# Shaping an antibody against the phage protein gpW

The surface covered by this antibody Fv lies on gpW, a putative phage baseplate protein, where a helical stretch runs beside a β-strand. It mixes nonpolar side chains with charged ones. Everything said here about binding, structures and outcomes alike, comes from computational prediction rather than measurement.

Target: MTRLSDSLHWQPALGSFGIVETIADIDQAIRVILRTPKGSDPHRPDFGSNIHLYLDYPIDQAVPHLVRETVEAIRLWEPRCELVKVTPSIEEAQITLRVQWKLADGVKRETEVRL

Starting design: VH: EVQLVESGGGLVQPGGSLRLSCAASGFTFNDHSMNWVRQAPGKGLEWVGEIPSSGDGSTTHYAESVKGRFTISRDDSKNSLYLQMNSLKTEDTAVYYCARRSLVRQGREIHFGSLDPWGQGTTVTVSS VL: DIVMTQTPLSLSVTPGQPASISCKSSQSVMFYDFLNLLNWVLQKPGQSPQRLIYEVDYRYSGVPDRFSGSGSGTDFTLKISRVEAEDVGVYYCMQDLDGPTFGQGTKLEIK

The predicted pose of the binder on its target:
């Protein structure tokens, strides 16, 4: 079983140019973490999230589980950012997770993940 | 219209048993956790317990003051919530409310809400 | 159990004047350190409890904008900017993080 410390990639300290690349990398990592069913990657069997287990649930039952699974997965697999807020939203039966996060600079950034 | 209506209250002696019912209408009962909250005469609100929605996988939780004596159950086919109260004590005298746990929509955003709605309550009196 | 402590327990206010109710929790009510699961409930005389505010500062539909909430972590406040006669009743704060628990209630009266 892959431990958190064994699977983390740490980026070196960055200048302002490298901050742009780090932001983009974290944005993509969040999307990958939330869209990868836990257990679906044989090289990283613990990687991903359990969000997929709740996608066919009624919205009133699903949302608390979606928020919990999102927070737990991001904190486990993307420790470079501080998670600020997870806000589910719905439009035409499509659930979107709006993930607000920040780095040590305190600037809030947002990643939207369509489910 | 979303409605919750409690029934089954009455006068009972200490050590006795009583079963309360809560009839739900106007929403998909199966999808929601349900709660019992009580209020002793002249006192504040006290949570009694919560039964999760069907298929949630969670267990029913109880306040320490009622654990082992009260059992919450639900019958989704009848849109009904129940509270079985055994080994009743005088301090169980209260108005008993059922309340639904529900999310709140703010535009397209979905927020964790509160207990909404609340029923009108049913009175339980435990006295010798 | 998370203990919720309200002050004052009773409040008498001249109509049109502001009112403020404090609610303190024995431990943080933050869900995963970002979402305060703190609600306010109103019980008008002779009625069952009704929802008022959720997630610290969001008003339920139909709640007048003279009601506002604030706070974070363990310290929360409900404010009524201009008290009206219809605002009389008992106000409860309620945490929803770990088995709902209520404050003792604050009785609001018109003086």

Numbering is sequential along each chain. Binder residues are marked VH or VL, and all others belong to the target. Each candidate is built from and compared with the incumbent, the best design so far.

## The light-chain loop and the start of the helix

Let's talk about VH arginine 108 to lysine, VL tyrosine 32 to phenylalanine and VL phenylalanine 34 to proline. Together they are predicted to hurt binding badly. In the incumbent, VH Arg108 forms a salt bridge with Glu91, VL Tyr32 hydrogen-bonds to Glu72, and VL Phe34 covers Val71 and Val84 through Val86. The candidate cannot be placed reliably, so the missing hydroxyl and proline's backbone constraint are only possible causes.

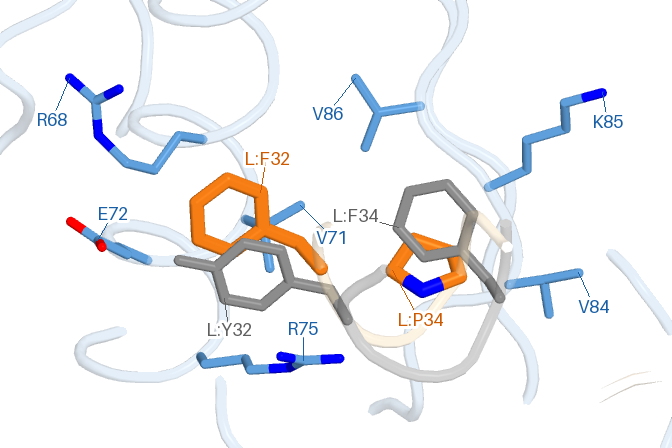
VL phenylalanine 34 to proline and tyrosine 32 to phenylalanine near Val71, Glu72 and Val84, with old side chains gray, new ones orange and target residues blue. These views use one predicted model apiece and draw its polar contacts as dashes; the text goes by what most predictions agree on, which may be fewer bonds.

Next is VH leucine 103 to asparagine with VL aspartate 33 to glycine. Predicted verdict: an impaired binder. VH Leu103 rests against Asp60 and Val63, while VL Asp33 only grazes Arg75. Lost nonpolar packing or a floppier loop could be responsible, but no dependable structure emerges to decide.

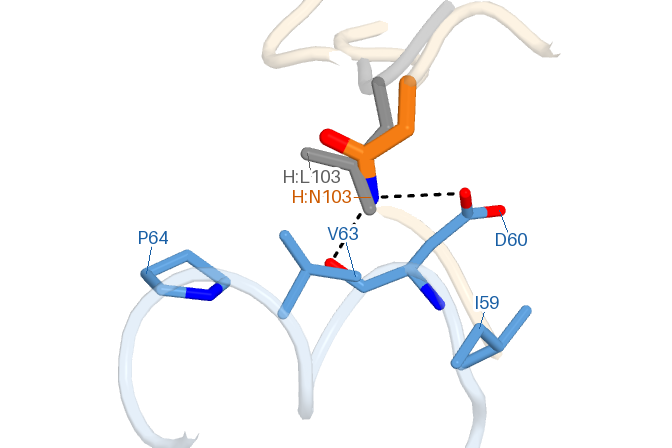
VH leucine 103 to asparagine beside Asp60 and Val63.

As for VH aspartate 31 to arginine with VL aspartate 33 to glutamine, the candidate is modelled to bind far more loosely. VH Asp31 touches Pro58 and sits near the like-charged Asp60, so a positive charge looks attractive on paper. Yet with the acid near Arg75 also gone, no convincing complex forms, and the old contacts do not explain why.

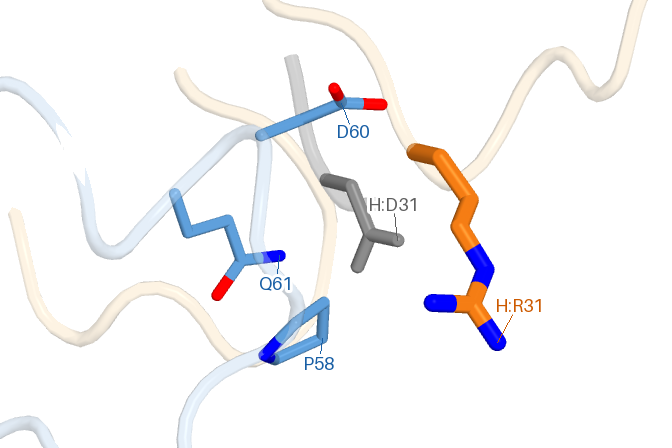
VH aspartate 31 to arginine near Pro58, Asp60 and Gln61.

## The groove between helix and strand

Swapping VH arginine 105 to valine and VH phenylalanine 112 to isoleucine is expected to lower affinity sharply. VH Arg105 merely brushes Ile59 and Ile90, whereas VH Phe112 lies on Pro64 and Val67. Aromatic rings stack well on proline, which makes the ring a plausible loss, though the new arrangement is uncertain.

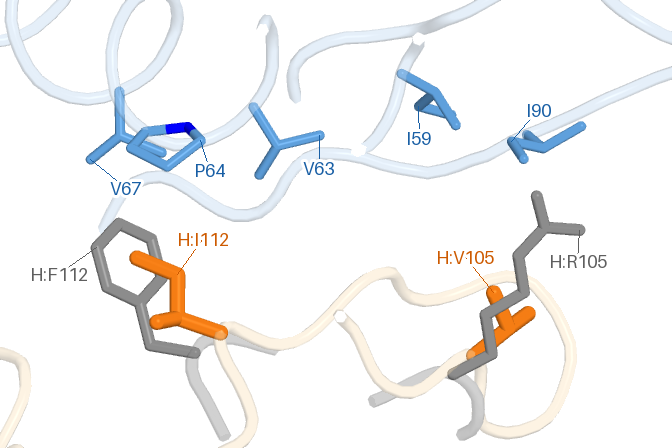
VH phenylalanine 112 to isoleucine and arginine 105 to valine, with Ile59, Pro64, Val67 and Ile90.

Let's talk about VH arginine 108 to leucine with VH isoleucine 110 to phenylalanine. Predicted binding hardly changes, and the incumbent stays. Both positions keep their backbone hydrogen bonds, to Ile90 and Pro88 respectively, and the new ring still meets Ile59, Val63 and Ile90. The Glu91 salt bridge goes, as does packing against Pro88 and Val86, but a new bridge from VL Glu55 to Lys85 may compensate.

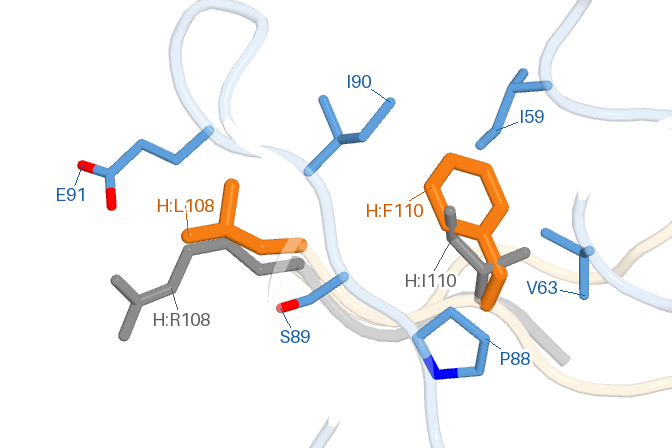
VH isoleucine 110 to phenylalanine and arginine 108 to leucine, with Ile59, Val63, Ile90 and Glu91.

Now VH isoleucine 110 to phenylalanine comes with VL phenylalanine 34 to lysine. Computed verdict: a severely impaired binder, with no trustworthy placement. Since the VH swap is tolerated in the previous candidate, suspicion falls on the lysine, which brings a positive charge toward Val71, Val84 and the already positive Lys85.

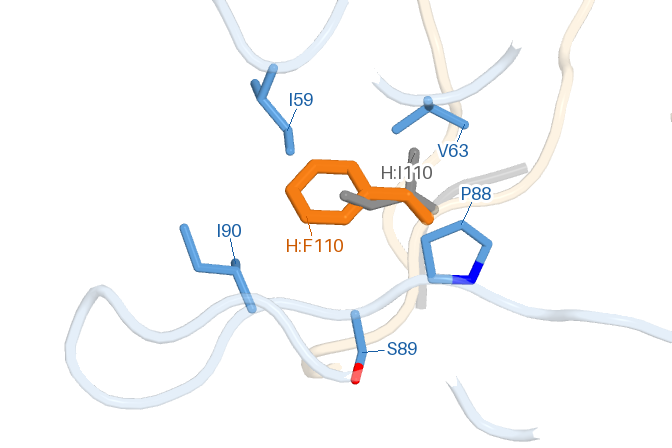
VH isoleucine 110 to phenylalanine among Ile59, Val63, Pro88 and Ile90.

With VH leucine 103 to asparagine, VL aspartate 33 to glycine and VL phenylalanine 34 to valine, the candidate is predicted to bind more tightly and becomes the incumbent. VH Asn103 trades packing for hydrogen bonds to the side chain and backbone of Asp60. VL Gly33 skims Arg75 and Val84, while VL Val34 keeps Val71, Val84 and Lys85 and exchanges Val86 for Leu83.

Nearby, VL Phe31 gains Pro64 and VL Leu35 gains Val67 and Lys85, although VH Phe112 leaves Val67 and VL Tyr32 loses its bond to Glu72. The first two swaps fared worse without valine, so valine makes the difference in this setting, perhaps by letting the loop settle closer.

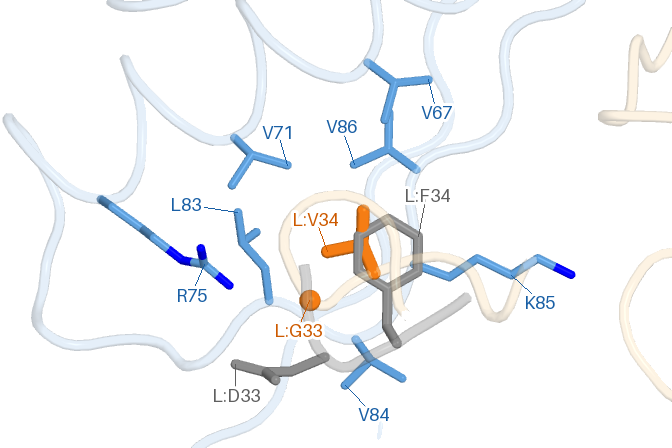
VL phenylalanine 34 to valine and aspartate 33 to glycine, with Val71, Arg75, Leu83 and Val84.

## The helix face and its neighbours

Changing VH phenylalanine 112 to lysine and VL tyrosine 32 to tryptophan is expected to cut affinity greatly. VH Phe112 now covers Val63 and Pro64, and VL Tyr32 lies along Arg68, Val71 and Glu72. Charge on a nonpolar patch and an oversized ring are both suspects, but the candidate's position is unresolved.

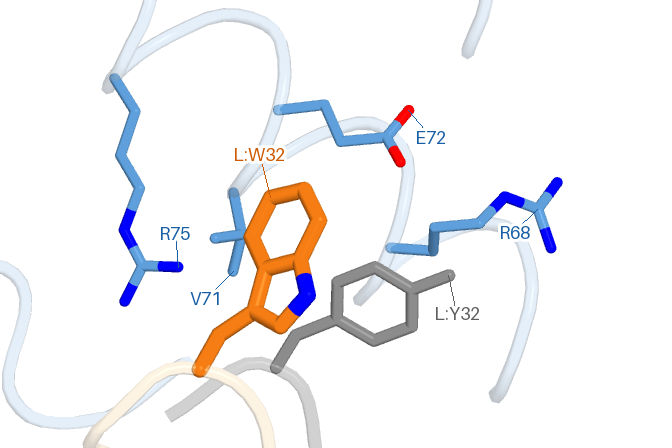
VL tyrosine 32 to tryptophan, laid onto the incumbent's pose beside Arg68, Val71 and Glu72.

Let's talk about VH serine 53 to leucine with VH isoleucine 110 to asparagine. They hurt predicted binding badly. Leucine cannot make the side-chain hydrogen bond that VH Ser53 offers Gln61, and asparagine is a polar substitute against Ile59, Val63 and Ile90. Either could explain why no clear binding mode appears.

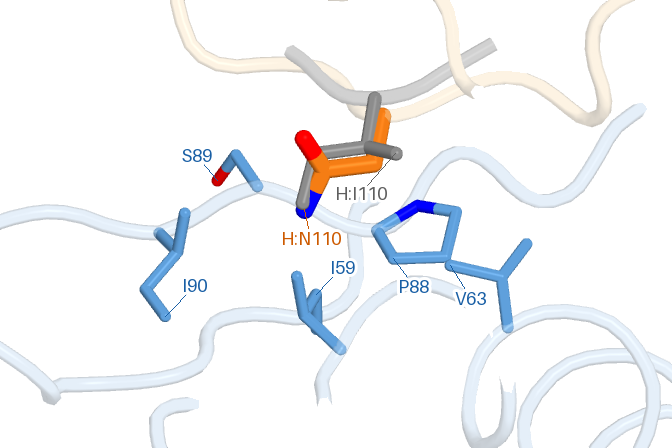
VH isoleucine 110 to asparagine, laid onto the incumbent's pose among Ile59, Val63 and Ile90.

Next is VL glycine 33 to arginine with VL leucine 35 to tryptophan. Predicted verdict: a much poorer binder. The first puts positive charge near Arg75, and the second adds bulk where leucine meets Val67 and Lys85. Without a reliable complex, repulsion and crowding remain inferences.

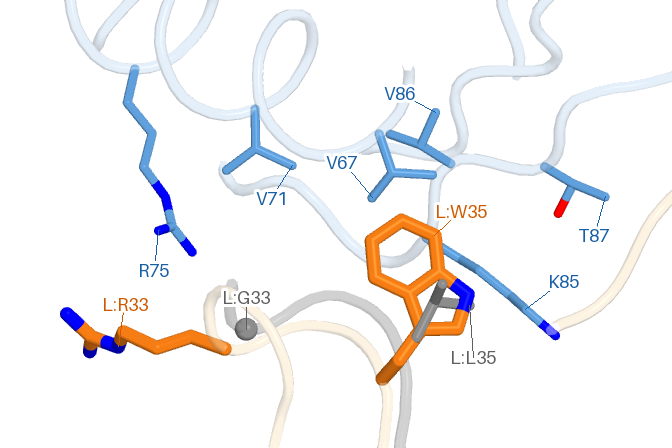
VL leucine 35 to tryptophan and glycine 33 to arginine, with Val67, Arg75 and Lys85.

As for VH aspartate 31 to serine, VL valine 34 to proline and VL leucine 35 to lysine, modelled binding is far looser. The swaps alter the residues touching Pro58, Val71 and Val67 respectively, and the candidate finds no settled position. Proline at VL 34 again accompanies a large loss, though never alone.

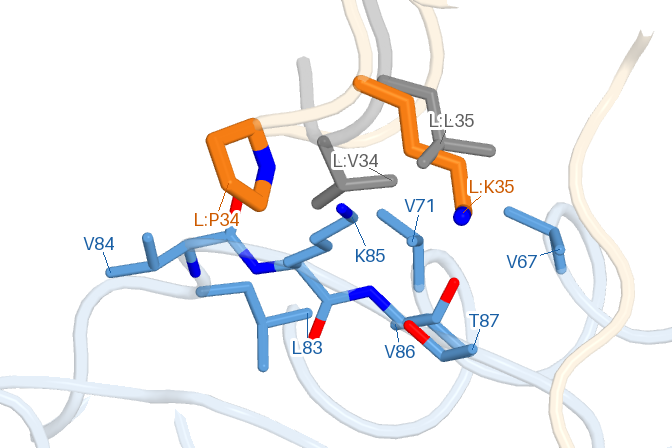
VL valine 34 to proline and leucine 35 to lysine, laid onto the incumbent's pose near Val67, Val71 and Lys85.

## Along the strand

The pair VH serine 33 to lysine and VH arginine 108 to lysine is expected to raise affinity, and both are carried forward. VH Lys108 keeps arginine's backbone bond to Ile90 and its packing and salt bridge with Glu91. VH 33 makes no consistent target contact before or after, so the contacts leave this gain unexplained.

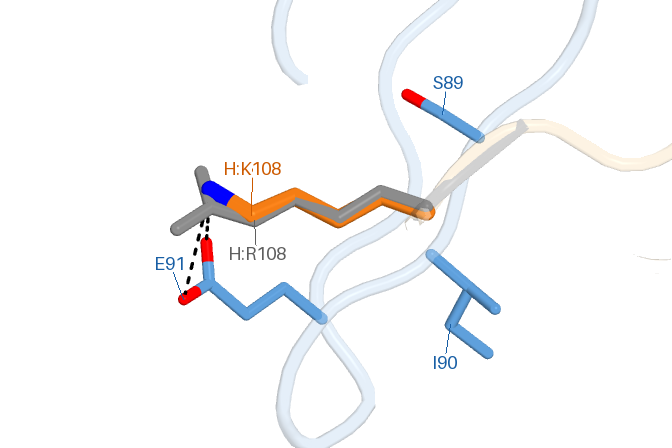
VH arginine 108 to lysine beside Ser89, Ile90 and Glu91.

Let's talk about VH isoleucine 110 to leucine, VH phenylalanine 112 to tyrosine and VL leucine 35 to phenylalanine. They are predicted to hurt binding greatly. VH Leu110 keeps the old contacts and adds packing on Pro88, and VH Asn103 adds packing on Asp60. However, VH Tyr112 loses Val63 and VL Phe35 loses Lys85, suggesting that even conservative swaps can spoil the fit.

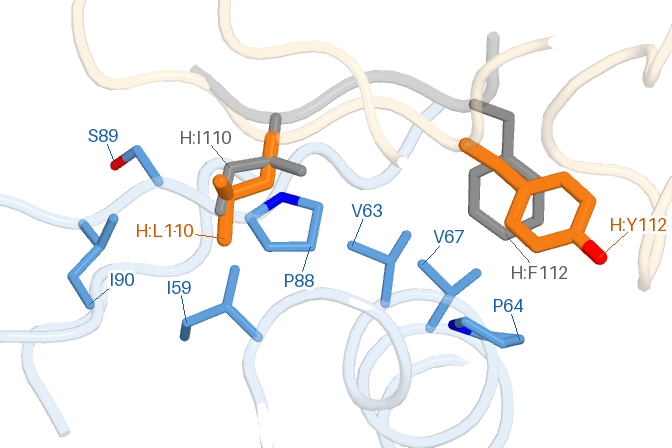
VH isoleucine 110 to leucine and phenylalanine 112 to tyrosine, with Val63, Pro64, Pro88 and Ile90.

Now take VH asparagine 103 to arginine with VL valine 34 to alanine. Computed verdict: a severely impaired binder. VH Arg103 lies against Asp60 and Pro64 and still bonds to the Asp60 backbone, but loses the side-chain bond and forms no salt bridge. VL Ala34 scarcely reaches the patch that valine covers. Both losses may contribute.

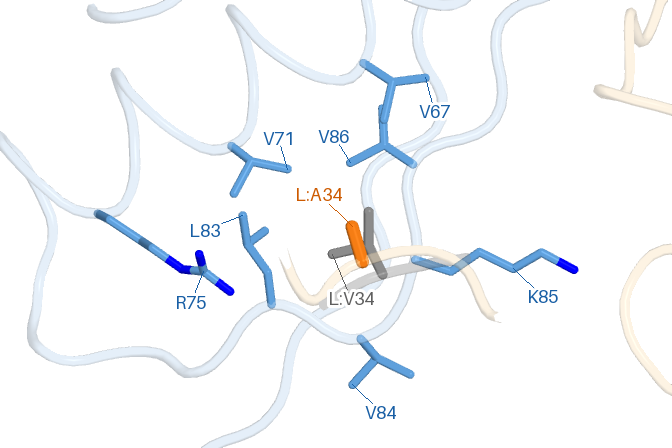
VL valine 34 to alanine near Val71, Leu83, Val84 and Lys85.

With VH histidine 111 to tyrosine, VL valine 34 to methionine and VL tyrosine 58 to tryptophan, predicted binding is far looser. VH 111 stays marginal, VL Met34 adds Val86 to valine's contacts, and VL Tyr32 regains its Glu72 bond. Against that, VL 58 gives up its hydrogen bond to Lys85 and VL Phe31 leaves Pro64, losses that may outweigh the gains.

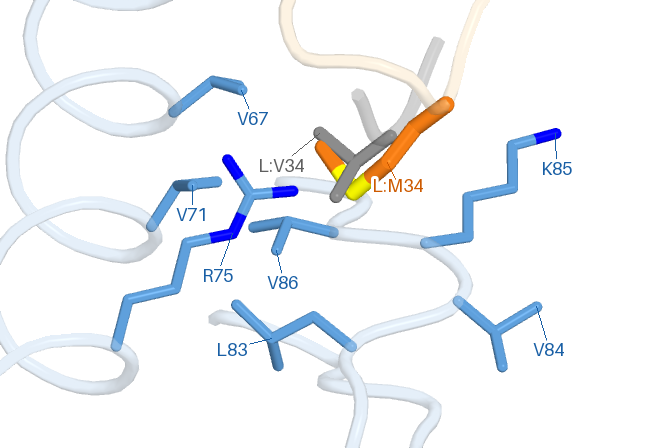
VL valine 34 to methionine near Val71 and Leu83 through Val86.

Swapping VH histidine 32 to tyrosine and VL leucine 35 to threonine is expected to raise affinity, giving a new incumbent. VH 32 only grazes Asp60 either way. VL Thr35 releases Val67 and Lys85 and just brushes Val86, while VH Phe112 recovers Val67. The smaller residue may make room for that ring, but neither swap is tested alone.

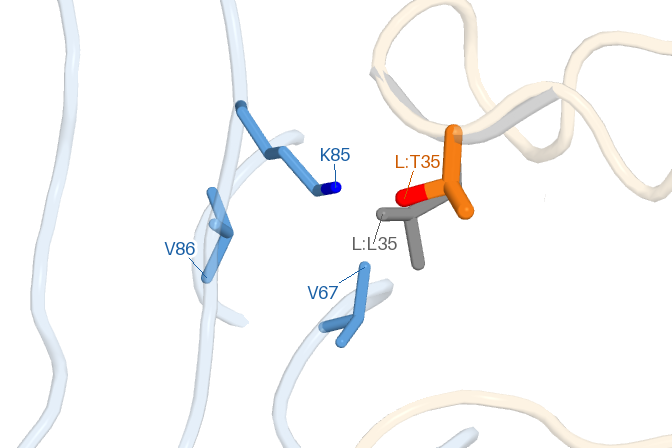
VL leucine 35 to threonine near Val67, Lys85 and Val86.

## The whole interface

This incumbent is the best design overall, with a confidently modelled interface and far better predicted binding than the start. It carries VH Tyr32, Lys33, Asn103 and Lys108, together with VL Gly33, Val34 and Thr35.

Final design: VH: EVQLVESGGGLVQPGGSLRLSCAASGFTFNDYKMNWVRQAPGKGLEWVGEIPSSGDGSTTHYAESVKGRFTISRDDSKNSLYLQMNSLKTEDTAVYYCARRSNVRQGKEIHFGSLDPWGQGTTVTVSS VL: DIVMTQTPLSLSVTPGQPASISCKSSQSVMFYGVTNLLNWVLQKPGQSPQRLIYEVDYRYSGVPDRFSGSGSGTDFTLKISRVEAEDVGVYYCMQDLDGPTFGQGTKLEIK

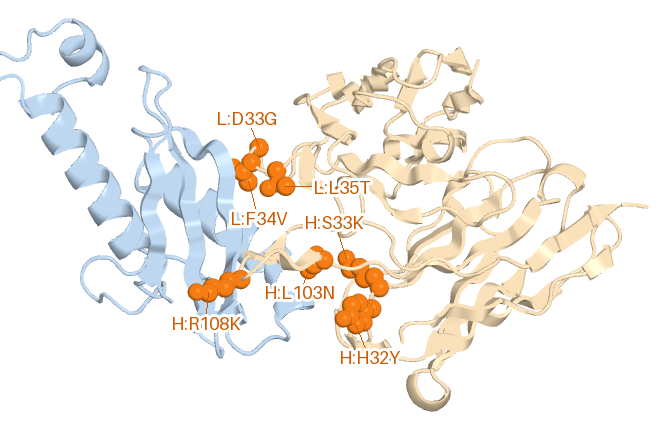
The final complex, with the target pale blue, the binder pale orange and side chains that differ from the start as orange spheres.

At the centre, the predictions favor nonpolar side chains: VH Ile110 against Ile59, Val63 and Ile90, and the rings of VH Phe112 and VL Phe31 over Pro64 and Val67. Further along, VL Tyr32 covers Arg68, Val71 and Glu72, and a compact, branched VL Val34 sits between helix and strand, flanked by small residues.

Around that centre, they favor matched polar partners. VH Asn103 hydrogen-bonds to Asp60, and the backbones of VH 108 and VH 110 pair with the strand. VH Lys108 meets Glu91, VH Glu109 meets Arg98, and VL Glu55 and VL Tyr58 hold Lys85.

They disfavor candidates with asparagine at VH 110, a replacement for VH Phe112 or VL Tyr32, proline, lysine, alanine or methionine at VL 34, or an aromatic residue or lysine at VL 35. Each of these swaps comes with others, so treat them as cautions rather than proven causes.